Q: An aspartate on a helix, right beside a leucine and a phenylalanine, marks this site on a DUF1488 domain-containing protein from Variovorax.

The target is: MTCEAIHCFDTATVRFAIYPDGFDGPRIIAEISEDALRDLFGARGGGNSLVDACKLHFSLIEARAVERYRTAPSRPVVLAITDFGVPSVQAVEALCA

The starting nanobody is: QVQLVESGGGSVQAGGSLRLSCAASGNISSIIRMGWFRQAPGKEREGVAALRVRDGIPYYADSVKGRFTVSLDNAKNTVYLQMNSLKPEDTALYYCAALVIPKSFTAPGGLVKEYWGQGTQVTVSA

Predicted starting complex, target first:
Amino acid sequence: MTCEAIHCFDTATVRFAIYPDGFDGPRIIAEISEDALRDLFGARGGGNSLVDACKLHFSLIEARAVERYRTAPSRPVVLAITDFGVPSVQAVEALCA
Amino acid sequence: QVQLVESGGGSVQAGGSLRLSCAASGNISSIIRMGWFRQAPGKEREGVAALRVRDGIPYYADSVKGRFTVSLDNAKNTVYLQMNSLKPEDTALYYCAALVIPKSFTAPGGLVKEYWGQGTQVTVSA
């Protein structure tokens, strides 16, 4: 699977494209935080490690970005740890914000 | 399934100290956050202190900064809350909470999960 992932230093994210309506439809830009890649997907080190983690786990990351786009859209869609848990997950994560 | 068990609660006079412990056990791939919350009678539950487990960065509510210290023993999956200079206003039921990656996280529909302990009472008398 080819993943168009780019590390964005200034926003502390990895950026990628999703096609919620298939490749015939719009190309939507999404991002995932460095923190999520490190804590949930095992990234260690700098930008290459972050991009590699995104690529390795892209099926799950892409699915969550599409889901987030359809339920609570933003420009861009930015995935955080809370996007990978049930709503109650926010209590502990919010304390660490 | 994951279980969190708190201990170390009790009664103490104002100015005293207590140390709470919370041991995590069960089917854990990793813990990414652990923290402490409290609820006093008639009040909403509030966050007290937490750790980002990956690098040990602590977070504290303003009301406890400088008096409380959160720490982790990774080998035992146990978080501690050292409570110094206790005040009557610290009287509450103290809960441990953890944000956990279960072993099923990478499966379709896998989710990070939040687990809570049963609570341990802390009572600070004037």

How should I read the changes to this nanobody?

A: Every structure and shift in binding here is a computed prediction rather than a measurement. Each candidate is compared with the baseline, the best design so far. Numbering runs sequentially along each chain, not by an antibody scheme.

Q: What does changing arginine 54 to tyrosine in CDR2 do?

A: It is predicted to impair binding greatly. Arg54 forms salt bridges with target Asp35 and Asp39, despite the like charge of target Arg38 nearby. With tyrosine, the nanobody has no reliable placement, plausibly because a neutral ring cannot replace those bridges.

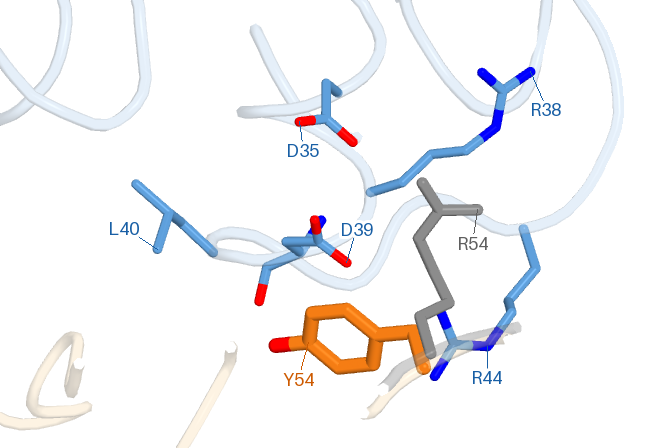
Arginine 54 (gray) to tyrosine (orange), overlaid on the baseline pose, with target Asp35, Arg38 and Asp39 in blue. Throughout, dashed lines are the polar contacts of just the one model drawn; the text goes by what most predictions agree on, which may be fewer bonds.

Q: And valine 112 to phenylalanine in CDR3?

A: That candidate is a far poorer predicted binder. Val112 makes a backbone-to-backbone hydrogen bond with target Phe84. The new complex is uncertain, but the ring may be a poor fit so close to the target's backbone.

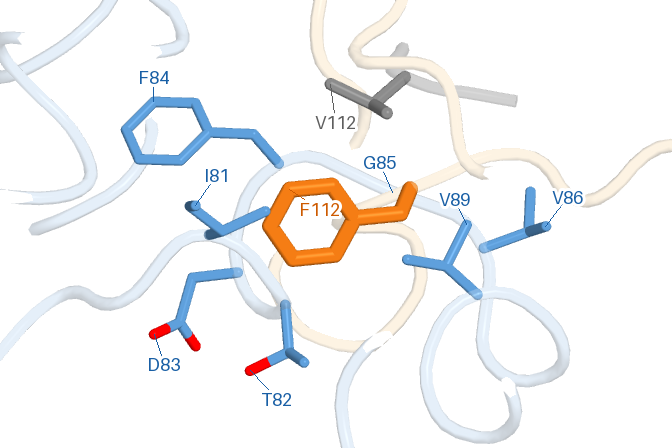
Valine 112 to phenylalanine, overlaid near target Ile81, Phe84 and Gly85.

Q: What about arginine 33 to alanine in CDR1?

A: By the model, it is much less likely to bind. Arg33 pairs with target Asp39 and Glu93 and rests against target Val92 and Cys96. Alanine has neither the charge nor the reach, which may be why no convincing complex emerges.

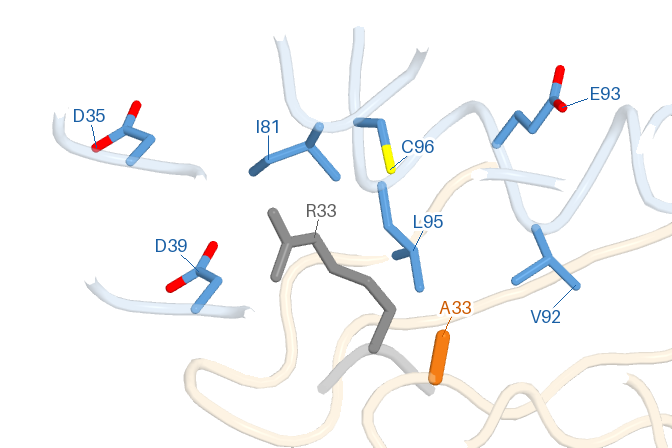
Arginine 33 to alanine, with target Asp39, Val92 and Glu93.

Q: How does arginine 52 to asparagine, in CDR2, fare?

A: Predicted binding is severely impaired. Arg52 has a salt bridge to target Asp35, which neutral asparagine cannot form. That loss probably explains why the model cannot settle on a position.

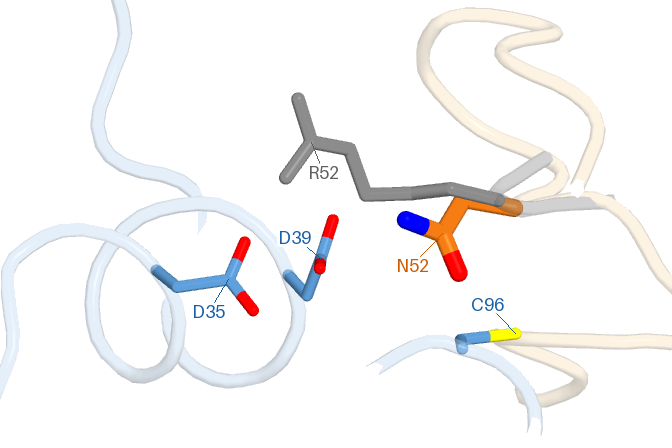
Arginine 52 to asparagine, overlaid near target Asp35 and Asp39.

Q: Suppose the change is valine 112 to alanine?

A: The result is a much poorer predicted binder. The hydrogen bond to target Phe84 disappears, and alanine only grazes that stretch. Elsewhere, nanobody Phe37, Tyr59 and Glu114 lose contacts. Valine's shape may help hold the backbone in place.

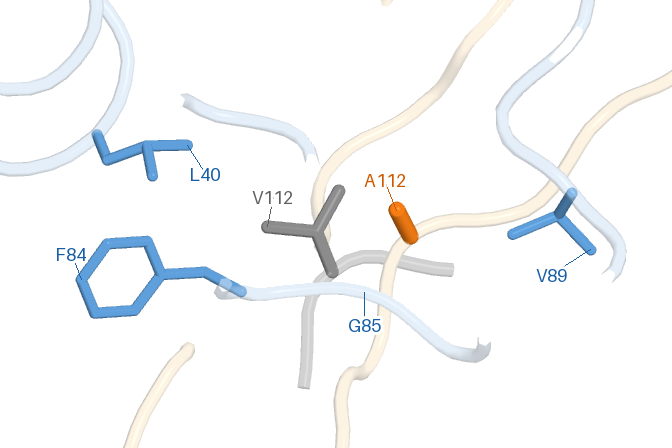
Valine 112 to alanine, with target Leu40, Phe84 and Gly85.

Q: What comes of isoleucine 101 to proline in CDR3?

A: This is a better predicted binder and becomes the baseline. Both residues lie against target Leu40. Nanobody Leu111 gains contact with target Val86, while target Cys96 loses its contact with nanobody Arg33 and its hydrogen bond to nanobody Tyr59. Proline restricts the backbone, so it may favor a suitable loop shape.

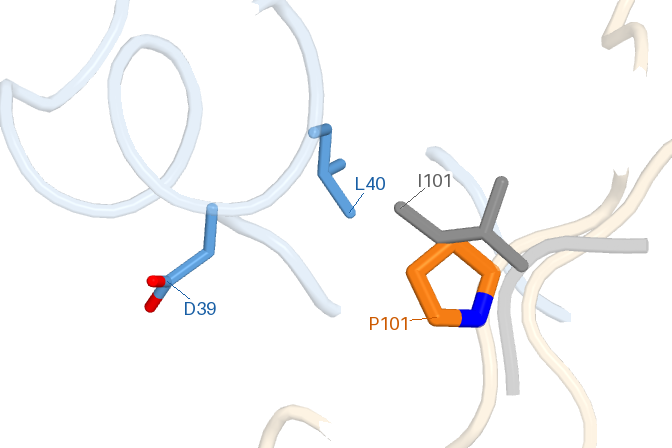
Isoleucine 101 to proline, with target Asp39 and Leu40.

Q: With Pro101 carried forward, what about arginine 33 to asparagine?

A: It is predicted to impair binding sharply. In this baseline, Arg33 bridges to target Asp35 as well as Asp39 and Glu93. The candidate cannot be placed with confidence, suggesting that polarity alone does not satisfy this acidic cluster.

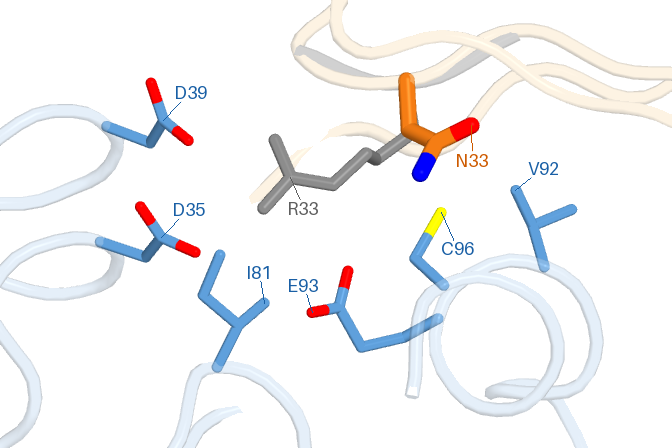
Arginine 33 to asparagine, overlaid near target Asp35, Asp39 and Glu93.

Q: And phenylalanine 105 to aspartate in CDR3?

A: Binding becomes far less likely, by the model. Phe105 nestles among target Leu40, Phe41, Leu60 and Phe84, whereas aspartate merely brushes target His57. A small charged group is presumably ill suited to that hydrophobic patch.

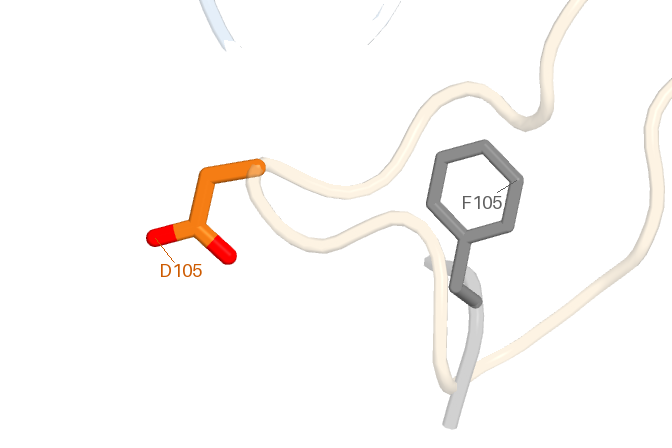
Phenylalanine 105 to aspartate, with the baseline nanobody laid onto the new pose and no target residue close enough to draw.

Q: What does arginine 33 to isoleucine do?

A: It makes a far poorer predicted binder, with no dependable pose. Isoleucine could in principle mimic arginine's packing against target Val92, but not its salt bridges, so the long, positive side chain again seems to matter.

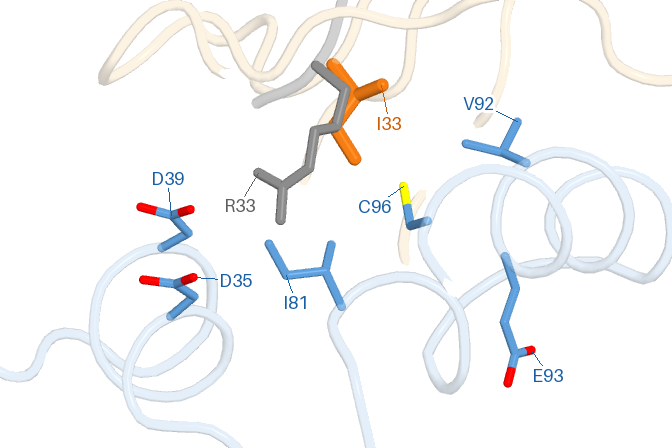
Arginine 33 to isoleucine, with target Asp35, Asp39, Val92 and Glu93.

Q: How about arginine 52 to lysine?

A: Predicted binding is about the same, and the baseline keeps Arg52. Lysine preserves the salt bridge to target Asp35 and adds contact with target Cys96. Positive charge appears to count for more here than arginine's exact shape.

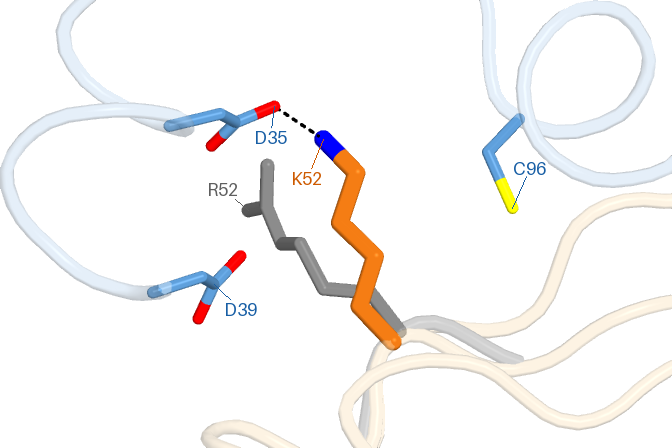
Arginine 52 to lysine, with target Asp35 and Cys96.

Q: What follows from leucine 99 to histidine in CDR3?

A: The model makes this candidate much less likely to bind. Leu99 leans on target Val92 and Glu93, while histidine leaves the arrangement unresolved. Its flat, polar ring may fit that helix less well.

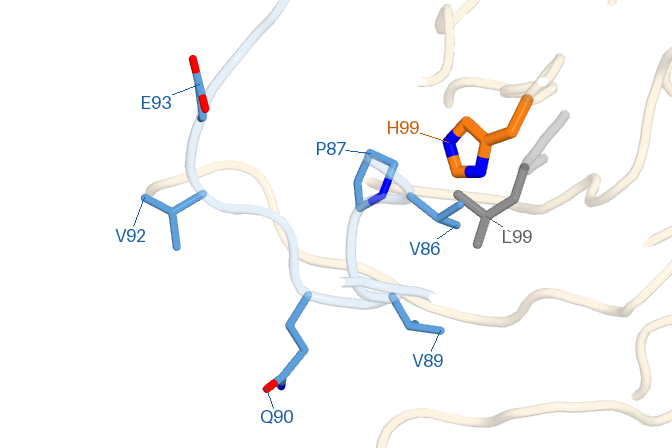
Leucine 99 to histidine, with target Val89, Val92 and Glu93.

Q: And valine 112 to glutamine?

A: That is predicted to impair binding heavily. Val112 here touches target Leu40 and Phe84 besides making its backbone bond. Glutamine yields no trustworthy complex, perhaps being too long and polar for the spot.

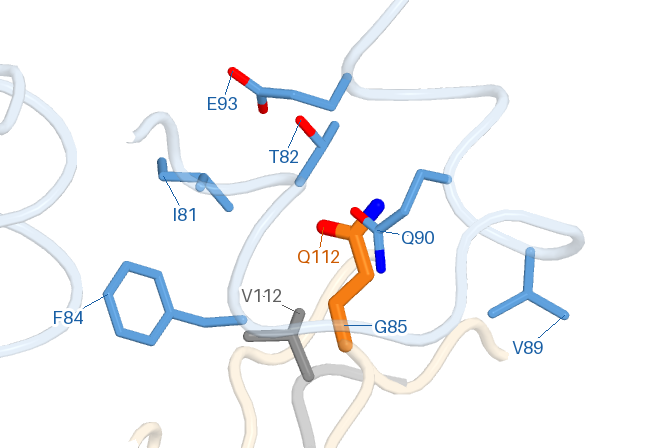
Valine 112 to glutamine, overlaid near target Ile81, Phe84 and Gly85.

Q: What about arginine 52 to leucine?

A: It is a much poorer predicted binder, and its placement is unclear. Leucine, like asparagine, cannot form the salt bridge to target Asp35 that lysine keeps, which strengthens the case for charge.

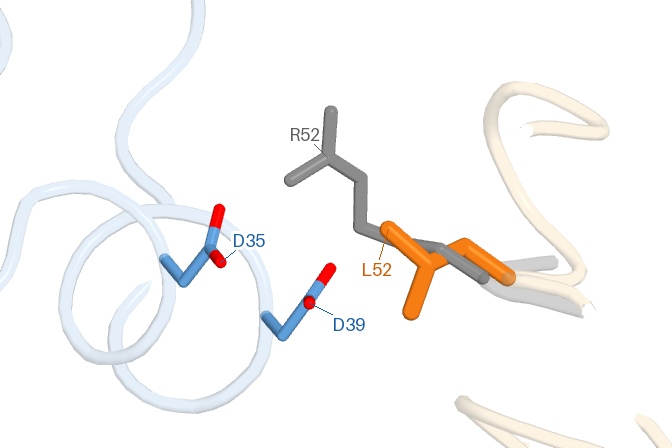
Arginine 52 to leucine, overlaid near target Asp35 and Asp39.

Q: How does arginine 54 to aspartate turn out?

A: By the model, it is far less likely to bind. No clear pose emerges, but an acid would be expected to repel arginine's former partners, target Asp35 and Asp39. Removing the like charge beside target Arg38 apparently does not compensate.

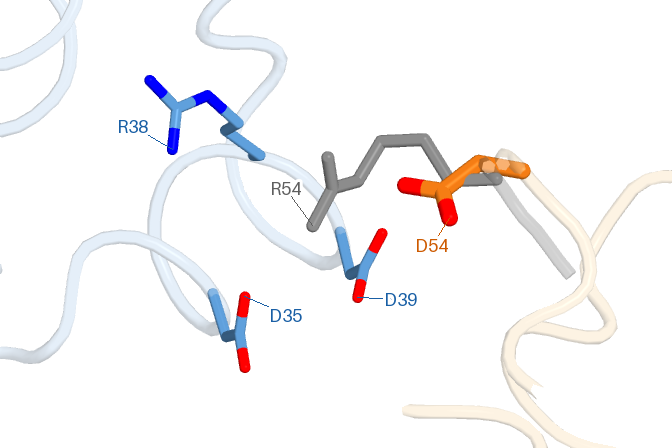
Arginine 54 to aspartate, overlaid near target Asp35, Arg38 and Asp39.

Q: What of glycine 35 to leucine in the nanobody's CDR1?

A: The change is predicted to improve binding and joins Pro101 in the baseline. Glycine scarcely reaches target Val92, whereas leucine packs against it, probably filling a hydrophobic gap. Nanobody Trp116 also gains contact with that valine, and nanobody Tyr59 replaces Ala50 against target Leu95. Nanobody Glu114 loses contact with target Val89.

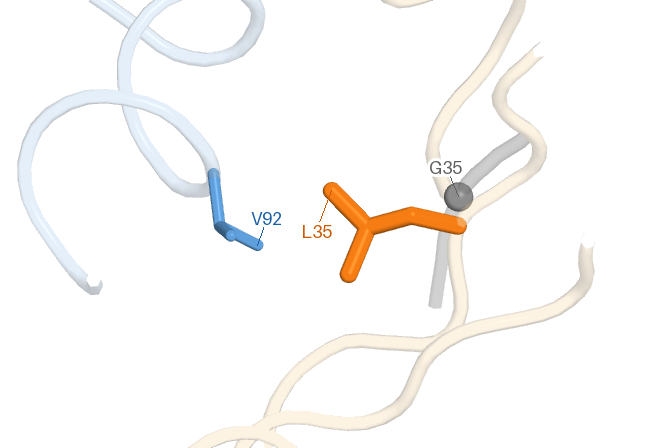
Glycine 35 to leucine, with target Val92.

Q: On that baseline, what does valine 112 to leucine do?

A: It gives a far poorer predicted binder. Leucine keeps the backbone bond to target Phe84 but loses the one valine now makes to target Val86, and it trades target Leu40 for Ile81. Nanobody Ile32, Leu99 and Glu114 also lose contacts. Even a slightly longer side chain seems to disturb the fit.

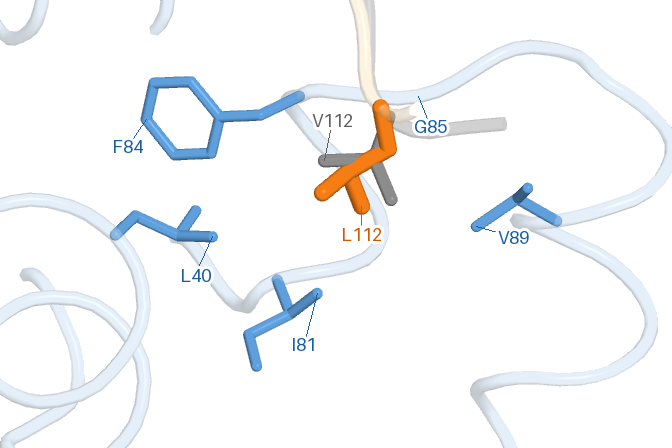
Valine 112 to leucine, with target Leu40, Ile81 and Phe84.

Q: And leucine 111 to valine in CDR3?

A: Predicted binding is greatly impaired. Leu111 spans target Phe84, Gly85 and Val86, but valine reaches only the glycine. Nanobody Val112 loses its contact with that glycine and its backbone bond to target Val86, while nanobody Glu114 shifts from target Val92 to Ser88. Leucine's reach may support the neighboring backbone pairing.

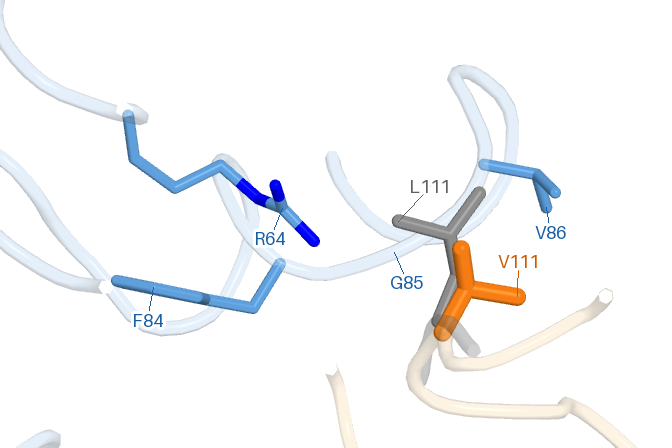
Leucine 111 to valine, with target Phe84, Gly85 and Val86.

Q: Which design comes out best overall?

A: The one combining isoleucine 101 to proline with glycine 35 to leucine. It is a far better predicted binder than the start, with a confidently modelled interface.

Its sequence is: QVQLVESGGGSVQAGGSLRLSCAASGNISSIIRMLWFRQAPGKEREGVAALRVRDGIPYYADSVKGRFTVSLDNAKNTVYLQMNSLKPEDTALYYCAALVPPKSFTAPGGLVKEYWGQGTQVTVSA

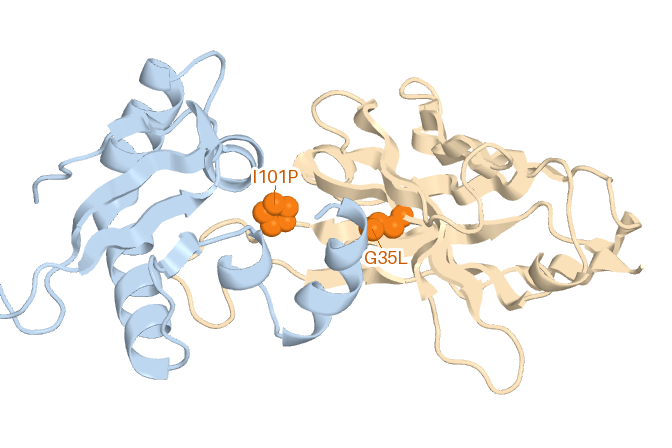
The final complex, with the target pale blue, the nanobody pale orange, and its Leu35 and Pro101 side chains as orange spheres.

Q: So what does this target want from a binder?

A: The predictions favor positive charge facing target Asp35, Asp39 and Glu93: arginine at nanobody positions 33 and 54, and arginine or lysine at 52. They also favor closely fitted hydrophobic side chains. On the nanobody, that means Phe105 in the patch around target Phe41, Leu35 and Leu99 against target Val92, and Pro101 beside target Leu40. Nanobody Leu111 and Val112 line target Phe84 to Val86, with the valine pairing backbone to backbone.

The predictions argue against removing or reversing those positive charges, putting polar groups at 99 or 105, shortening Leu111, or making Val112 either larger or smaller.